# A nanobody against a Methylobacterium monooxygenase

The nanobody covered a surface of the Methylobacterium antibiotic biosynthesis monooxygenase where a helical stretch, rich in charged residues, lay beside a proline-containing loop and a strand. Nobody measured binding here: every structure and outcome below was a computed prediction.

Target sequence: MTRQPASPSDRASAAGAHRGPTHGLVVTLEAKNGQQEQVAQTLHAAFTTAIREGGTVTWYAYRISETRFGIFDTFFDEDARKSHLDGEVGRLLSRIGEEILVGPPDFRAISILASKI

Starting nanobody: QVQLQESGGGLVQPGGSLRLSCAASGFTLRSYGMSWVRQAPGEGREWVSGISGQLGDTDYADSVKGRFTIARDNVKNTLYLLMDSLKSDDTAVYYCAKRPGPGVRRSLDSFDSWGQGTQVTVSS

Structure prediction before any mutation:
């Protein structure tokens, strides 16, 4: 066996890391008037939990407008997405939905057609 | 303050149908994963069906798939189990149970609230 650069076939064989995630979740949150900074702080704090989830490939929390926020996160399969929803971030979202949002967060499951990370 | 109250149980013949209800108060039903769990006489609890929060994904134990339907009415804040083609093996106390977040899975773990149960008896 000789040491040589990885062939295209070898990189394709390990392509799980190169193909990107296939499943995603889009969440929209509407803060109650006067609660928008608390929502922003909560989403910022959720970062430390999200980065520790091995099944969550990417996770973005963002502000759309003064009172509207979103989360976009991605996964390699449906089981990872289900585990994320059953995890600590999912529980946090349900709690703030009761306390500081106009109503429950809007969740949309998506299939990812293409990605660049 | 979180409360779950089941109703709609009763005595029914094999092949019959029932609709169970679970009235929820103190929380917004569609924010959480919800399940039906049953306990037959002398047996442990068995997960029957679940529905995820906002997404509304449903799942069923193999023993009830195709015969039972989980549903919810978010206006009435009520969870349902529509049971068709009932068998004697379906005789049990049926509970609704709430998870602390929107996810659902086929396990009895991590429910934070339970109802008192409603009896379903299937006999001729």

Residues are numbered sequentially along each chain, without an antibody numbering scheme. At the start, the binder's CDR1 loop met target Ser94 and Glu98, CDR2 lay against the strand from Asp106 to Ala109, and CDR3 covered Leu85, Asp86, Gly90, Arg91 and Phe107. Each round made one or two replacements in the incumbent, the best binder so far, and was judged against it.

## CDR3 and CDR1 along the helical stretch

Round 1 combined Pro100 to Asp with Gly103 to Arg in CDR3. Carrying both, the modelled complex appeared far less stable than the incumbent's. Pro100 had rested against target Arg91, and binder Gly103 had shared a backbone-to-backbone hydrogen bond with target Leu85. The variant could not be placed reliably, so there was no telling whether the aspartate paired with Arg91.

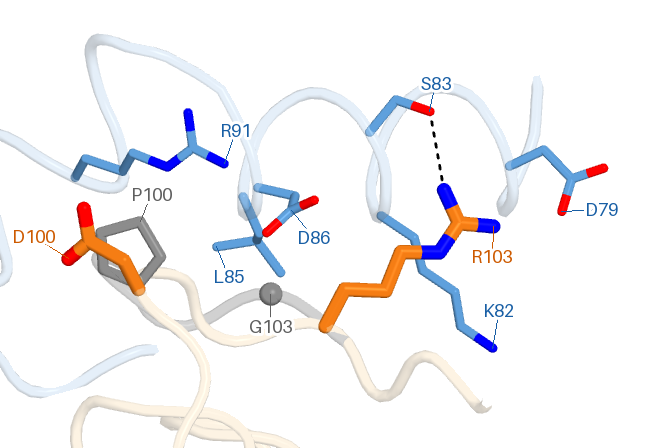
Pro100 to Asp and Gly103 to Arg, with old side chains in gray, new ones in orange, and target residues including Leu85, Asp86 and Arg91 in blue. Each close-up shows one of several predicted models, with close polar atoms joined by dashes; the discussion ignores those that don't recur across predictions.

Round 2 changed Tyr32 to Gly in CDR1. Relative to the incumbent, this was predicted to strongly disfavor complex formation. The tyrosine had lain against target Ser94 and Glu98 and hydrogen bonded to the latter. No dependable binding geometry emerged with glycine, plausibly because it removed the ring's packing surface and loosened the loop.

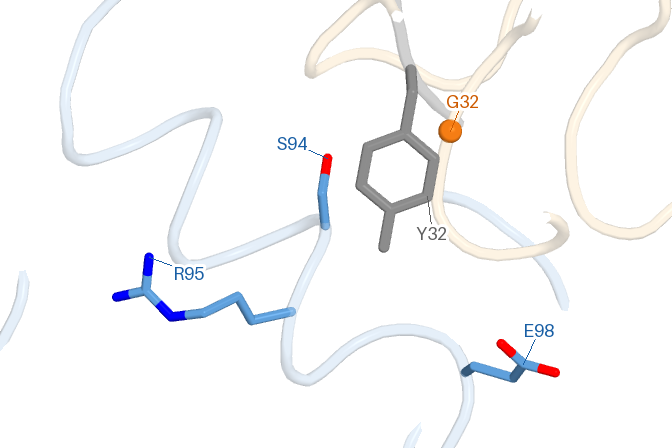
Tyr32 to Gly beside target Ser94, Arg95 and Glu98.

Round 3 changed Gly101 to Val in CDR3. Our calculations indicated that this disfavored complex formation. The glycine had only grazed target Gly90, Arg91 and Ser94, and with valine the binder's position became uncertain. A branched side chain may have lacked room so near the helix, or the loop may have needed backbone angles that glycine adopts most easily.

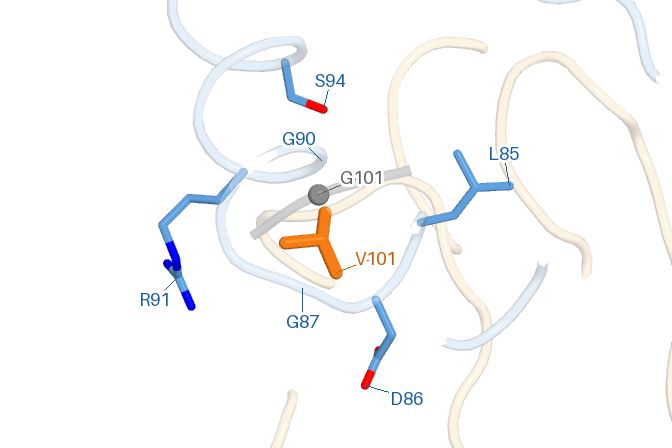
Gly101 to Val near target Gly90, Arg91 and Ser94.

Round 4 tried Gly101 to Leu. The predicted complex was likely far looser than with the incumbent. Again, the glycine's light contact with the helix gave way to an unresolved arrangement. Taken with valine, this suggested that a position with little contact need not have space to fill.

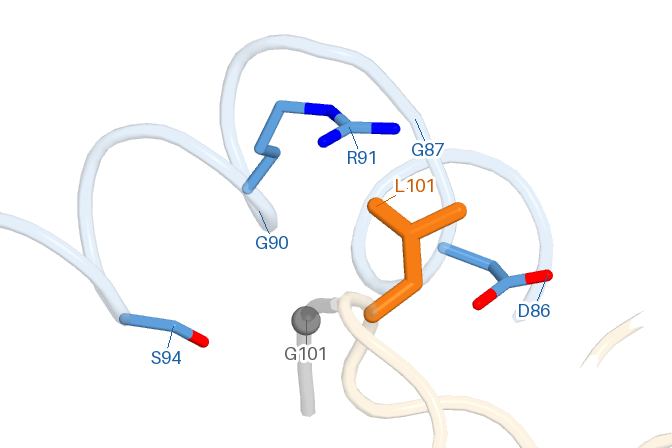
Gly101 to Leu near target Gly87, Gly90, Arg91 and Ser94.

Round 5 made Gly103 to Arg alone. If tested, it would be expected to finish far behind the incumbent. Glycine had brought the binder's backbone up to target Leu85, whereas arginine yielded no trustworthy placement. Its bulk or its effect on loop shape probably outweighed any attraction to nearby target Asp86. This replacement was enough to account for round 1, leaving the effect of Asp100 unknown.

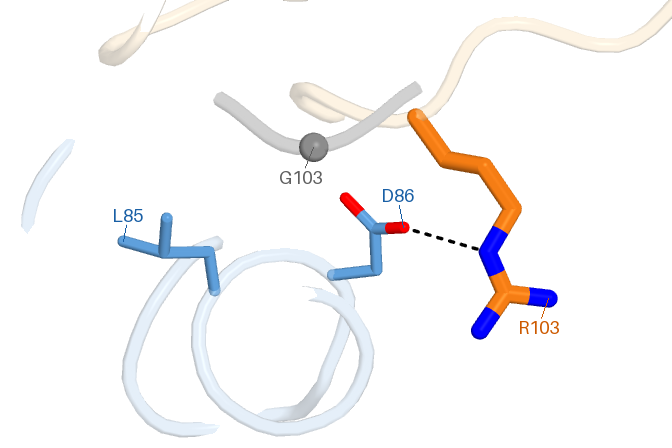
Gly103 to Arg beside target Leu85 and Asp86.

Round 6 introduced Thr28 to Val in CDR1, and the forecast was for roughly steady binding. Both residues hydrogen bonded to target Glu98 through their backbone, which presumably made the threonine hydroxyl dispensable. The starting design remained the incumbent.

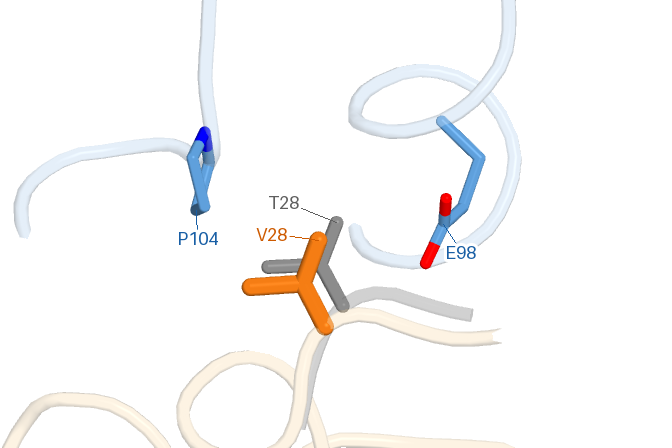
Thr28 to Val with target Glu98 and Pro104.

## Around target Asp86 and the strand

Round 7 paired Arg99 to Tyr with Gly103 to Ile. With these, the computed complex appeared much less stable than the incumbent's. Arg99 had formed a salt bridge with target Asp86, next to the Leu85 held by binder Gly103, and the new residues could not be located with confidence. Tyrosine removed a charge and isoleucine added bulk, but their effects could not be separated.

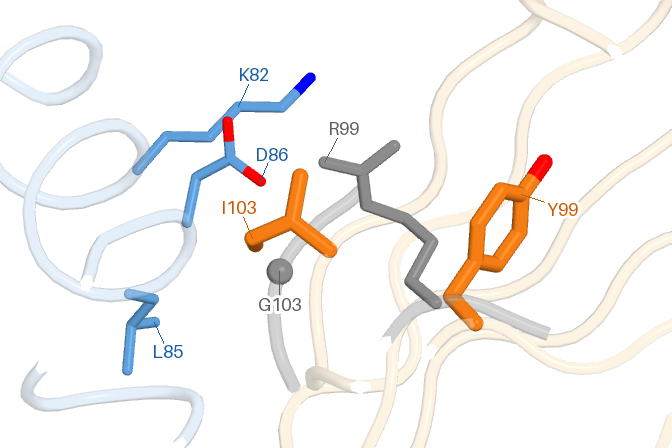
Arg99 to Tyr and Gly103 to Ile with target Lys82, Leu85 and Asp86.

Round 8 joined Gln54 to Ser, in CDR2, with Gly103 to Arg. Relative to the incumbent, the pair seemed in the model to heavily disfavor complex formation. Gln54 had hydrogen bonded to target Asp106 and leaned on Phe107, and the variant found no convincing fit. Serine might have been too short for those contacts, but Arg103 alone had already caused a large setback, so little could be learned about position 54.

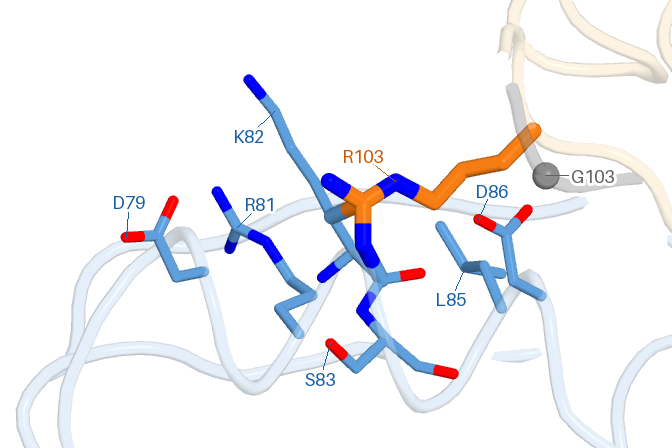
Gly103 to Arg among target Asp79, Lys82, Ser83, Leu85 and Asp86.

## CDR1 at target Glu98 and CDR3 at target Arg91

Round 9 combined Thr28 to His with Ser31 to Asn. Our calculations indicated that they favored complex formation, and this design became the incumbent. His28 kept the backbone bond to target Glu98 while adding packing and another hydrogen bond there. Asn31 kept the backbone bond to target Ser94, hydrogen bonded to Glu98 and touched Pro104. Longer polar side chains may have reached the carboxylate more easily, although neither replacement could be credited alone.

Elsewhere, binder Gln54 gained a hydrogen bond to the backbone of target Phe107. The binder also gave up the Tyr32 hydrogen bond to Glu98, the Leu55 contact with Ala109 and the Gly103 backbone bond to Leu85. Those particular contacts therefore looked dispensable.

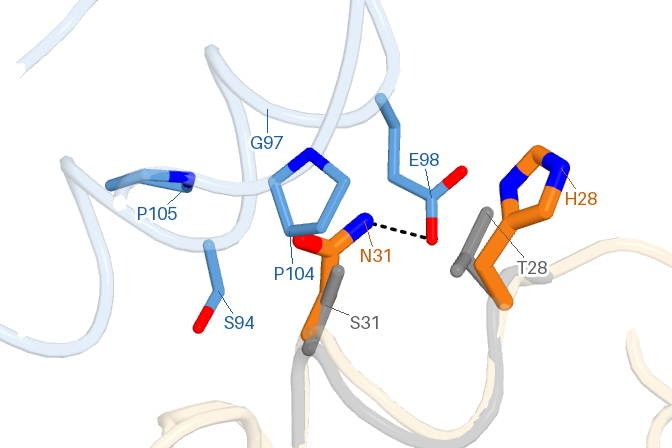
Thr28 to His and Ser31 to Asn with target Ser94, Gly97, Glu98 and Pro104.

Round 10 changed Pro100 to His. The modelled complex was likely looser than with the new incumbent. Proline had sat against target Arg91, while histidine kept no lasting contact with the target. In this background, the packing was apparently lost with nothing to compensate.

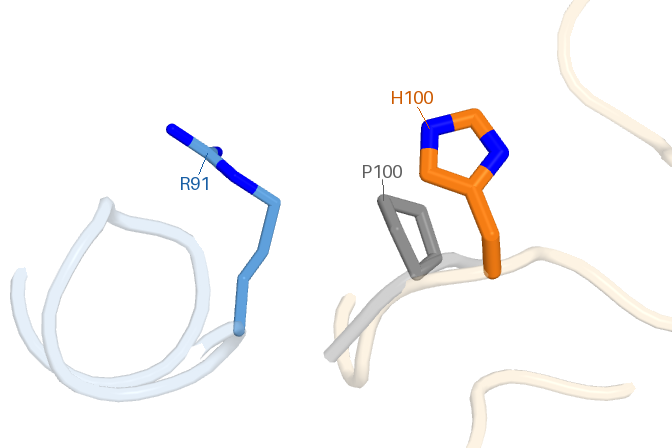
Pro100 to His beside target Arg91.

Round 11 paired Arg30 to Ser with Arg99 to His. In a test, this variant would be expected to come out about level with the incumbent. Ser30 lay against target Pro104 as arginine had, while His99 lost the salt bridge to target Asp86 and found no stable partner. Either that bridge mattered little or the serine offset its loss. Neither replacement was kept.

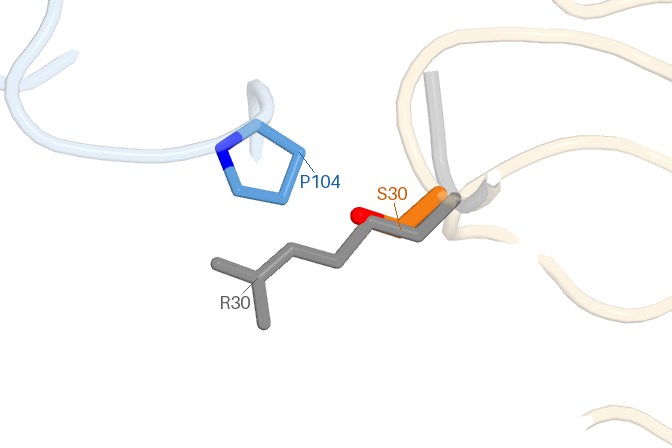
Arg30 to Ser beside target Pro104.

Round 12 introduced Pro100 to Arg and Ser110 to Asn in CDR3. The prediction was tighter binding, and both were carried forward. Arg100 preserved the packing against target Arg91 despite their like charges, perhaps through its aliphatic stem. Asn110 hydrogen bonded to target Asp86, where the shorter serine had made no persistent contact.

Binder Arg105 also moved its salt bridge from target Asp86 to Asp79, while Asn31 settled against target Gly97 and Gln54 against target Asp106. This round alone did not show which replacement drove the gain.

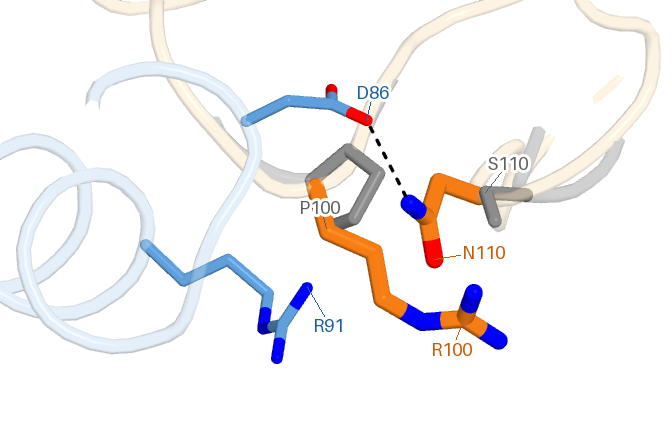
Pro100 to Arg and Ser110 to Asn with target Asp86 and Arg91.

## The target's loop, strand and adjoining helix

Round 13 combined Asn31 to His with Leu55 to Glu. Carrying them, the predicted complex appeared less stable than the incumbent's. His31 retained the backbone bond and packing of asparagine and also touched the target's own Gly103, but lost the hydrogen bond to Glu98. In CDR2, Leu55 had covered target Phe107 and Arg108, whereas Glu55 put a negative charge near target Asp106.

Binder His28 also stopped packing against Glu98, and Arg100 gained a salt bridge to target Glu88 while nearing the positive charge of Arg91. Charge repulsion, lost packing and the missing hydrogen bond could all have contributed.

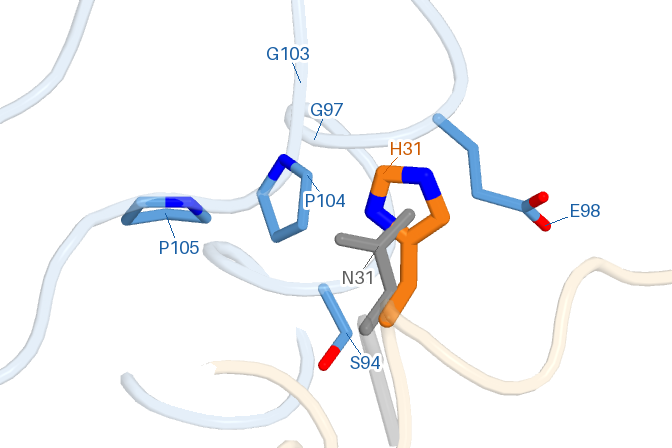
Asn31 to His with target Ser94, Gly97, Glu98, Gly103 and Pro104.

Round 14 paired Gly101 to His with Pro102 to Thr. Relative to the incumbent, these were computed to sharply disfavor complex formation. Gly101 had skimmed the helix, and Pro102 had nestled among target Leu85, Gly90 and Phe107. The variant had no well-defined position on the target. This agreed with the earlier enlargements of Gly101, although losing a rigid, nonpolar ring from that hydrophobic patch may also have mattered.

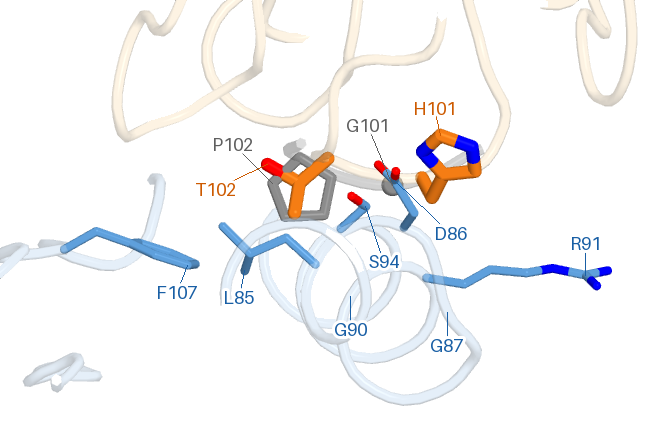
Gly101 to His and Pro102 to Thr with target Leu85, Gly90, Arg91, Ser94 and Phe107.

Round 15 changed Arg100 to His. If tested, it would be expected to come out ahead of the incumbent, which it replaced. His100 stayed against target Arg91 and added a hydrogen bond to the backbone of target Asp86. A mostly neutral ring may also have suited its positive neighbor better than arginine did.

Histidine here had been unfavorable in round 10, in a design that differed from this one only in having Ser110. Asn110 thus appeared to help, possibly by holding CDR3 where histidine could reach the target.

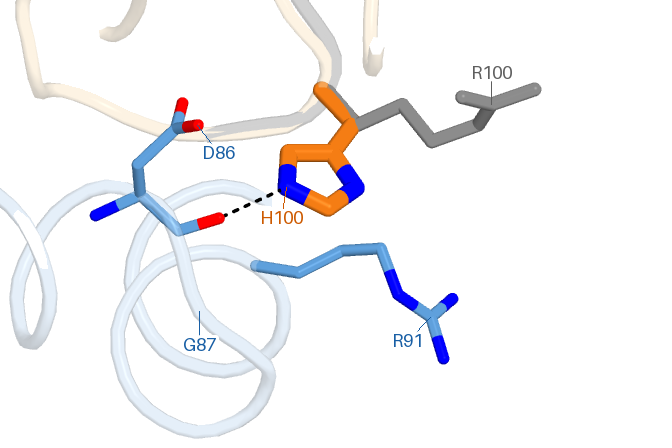
Arg100 to His with target Asp86, Gly87 and Arg91.

Round 16 changed Arg30 to Ile in CDR1. The modelled complex was likely tighter than with the incumbent, and the replacement was kept. Both residues rested on target Pro104, so the contacts did not explain the gain. A compact hydrophobic side chain may simply have matched the proline ring better.

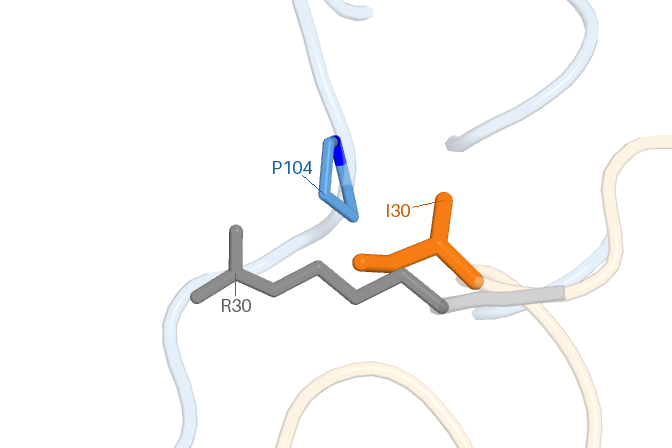
Arg30 to Ile beside target Pro104.

## The whole interface

The best design came from round 16 and was predicted to bind far better than the start. It carried Thr28 to His, Arg30 to Ile, Ser31 to Asn, Pro100 to His and Ser110 to Asn, and its interface was modelled with confidence.

Final nanobody: QVQLQESGGGLVQPGGSLRLSCAASGFHLINYGMSWVRQAPGEGREWVSGISGQLGDTDYADSVKGRFTIARDNVKNTLYLLMDSLKSDDTAVYYCAKRHGPGVRRSLDNFDSWGQGTQVTVSS

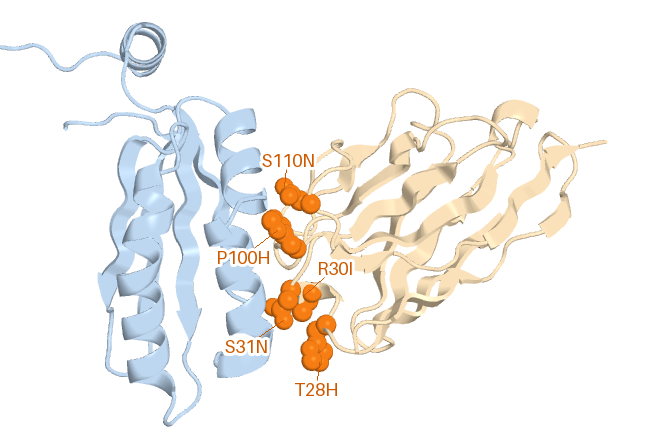
The final complex, with the target in pale blue, the binder in pale orange and the side chains that differ from the start as orange spheres.

In CDR1, the predictions favored hydrogen bond donors at 28 and 31 around target Glu98, the Tyr32 ring over Ser94 and Glu98, and nonpolar Ile30 on Pro104. In CDR2, the favored designs retained polar Gln54 at target Asp106 and Phe107, and hydrophobic Leu55 over Phe107 and Arg108. In CDR3, they kept Pro102 in the hydrophobic patch and combined His100 with Asn110 for hydrogen bonds to target Asp86. Binder Arg105 and Arg99 supplied positive charges for target Asp79 and Asp86, respectively, though Arg99 may have been replaceable.

The predictions argued most clearly against enlarging binder Gly101 or Gly103 and against stripping away the Tyr32 side chain. With less certainty, since the evidence came from paired replacements, they also discouraged an acidic residue at 55 and the loss of Pro102.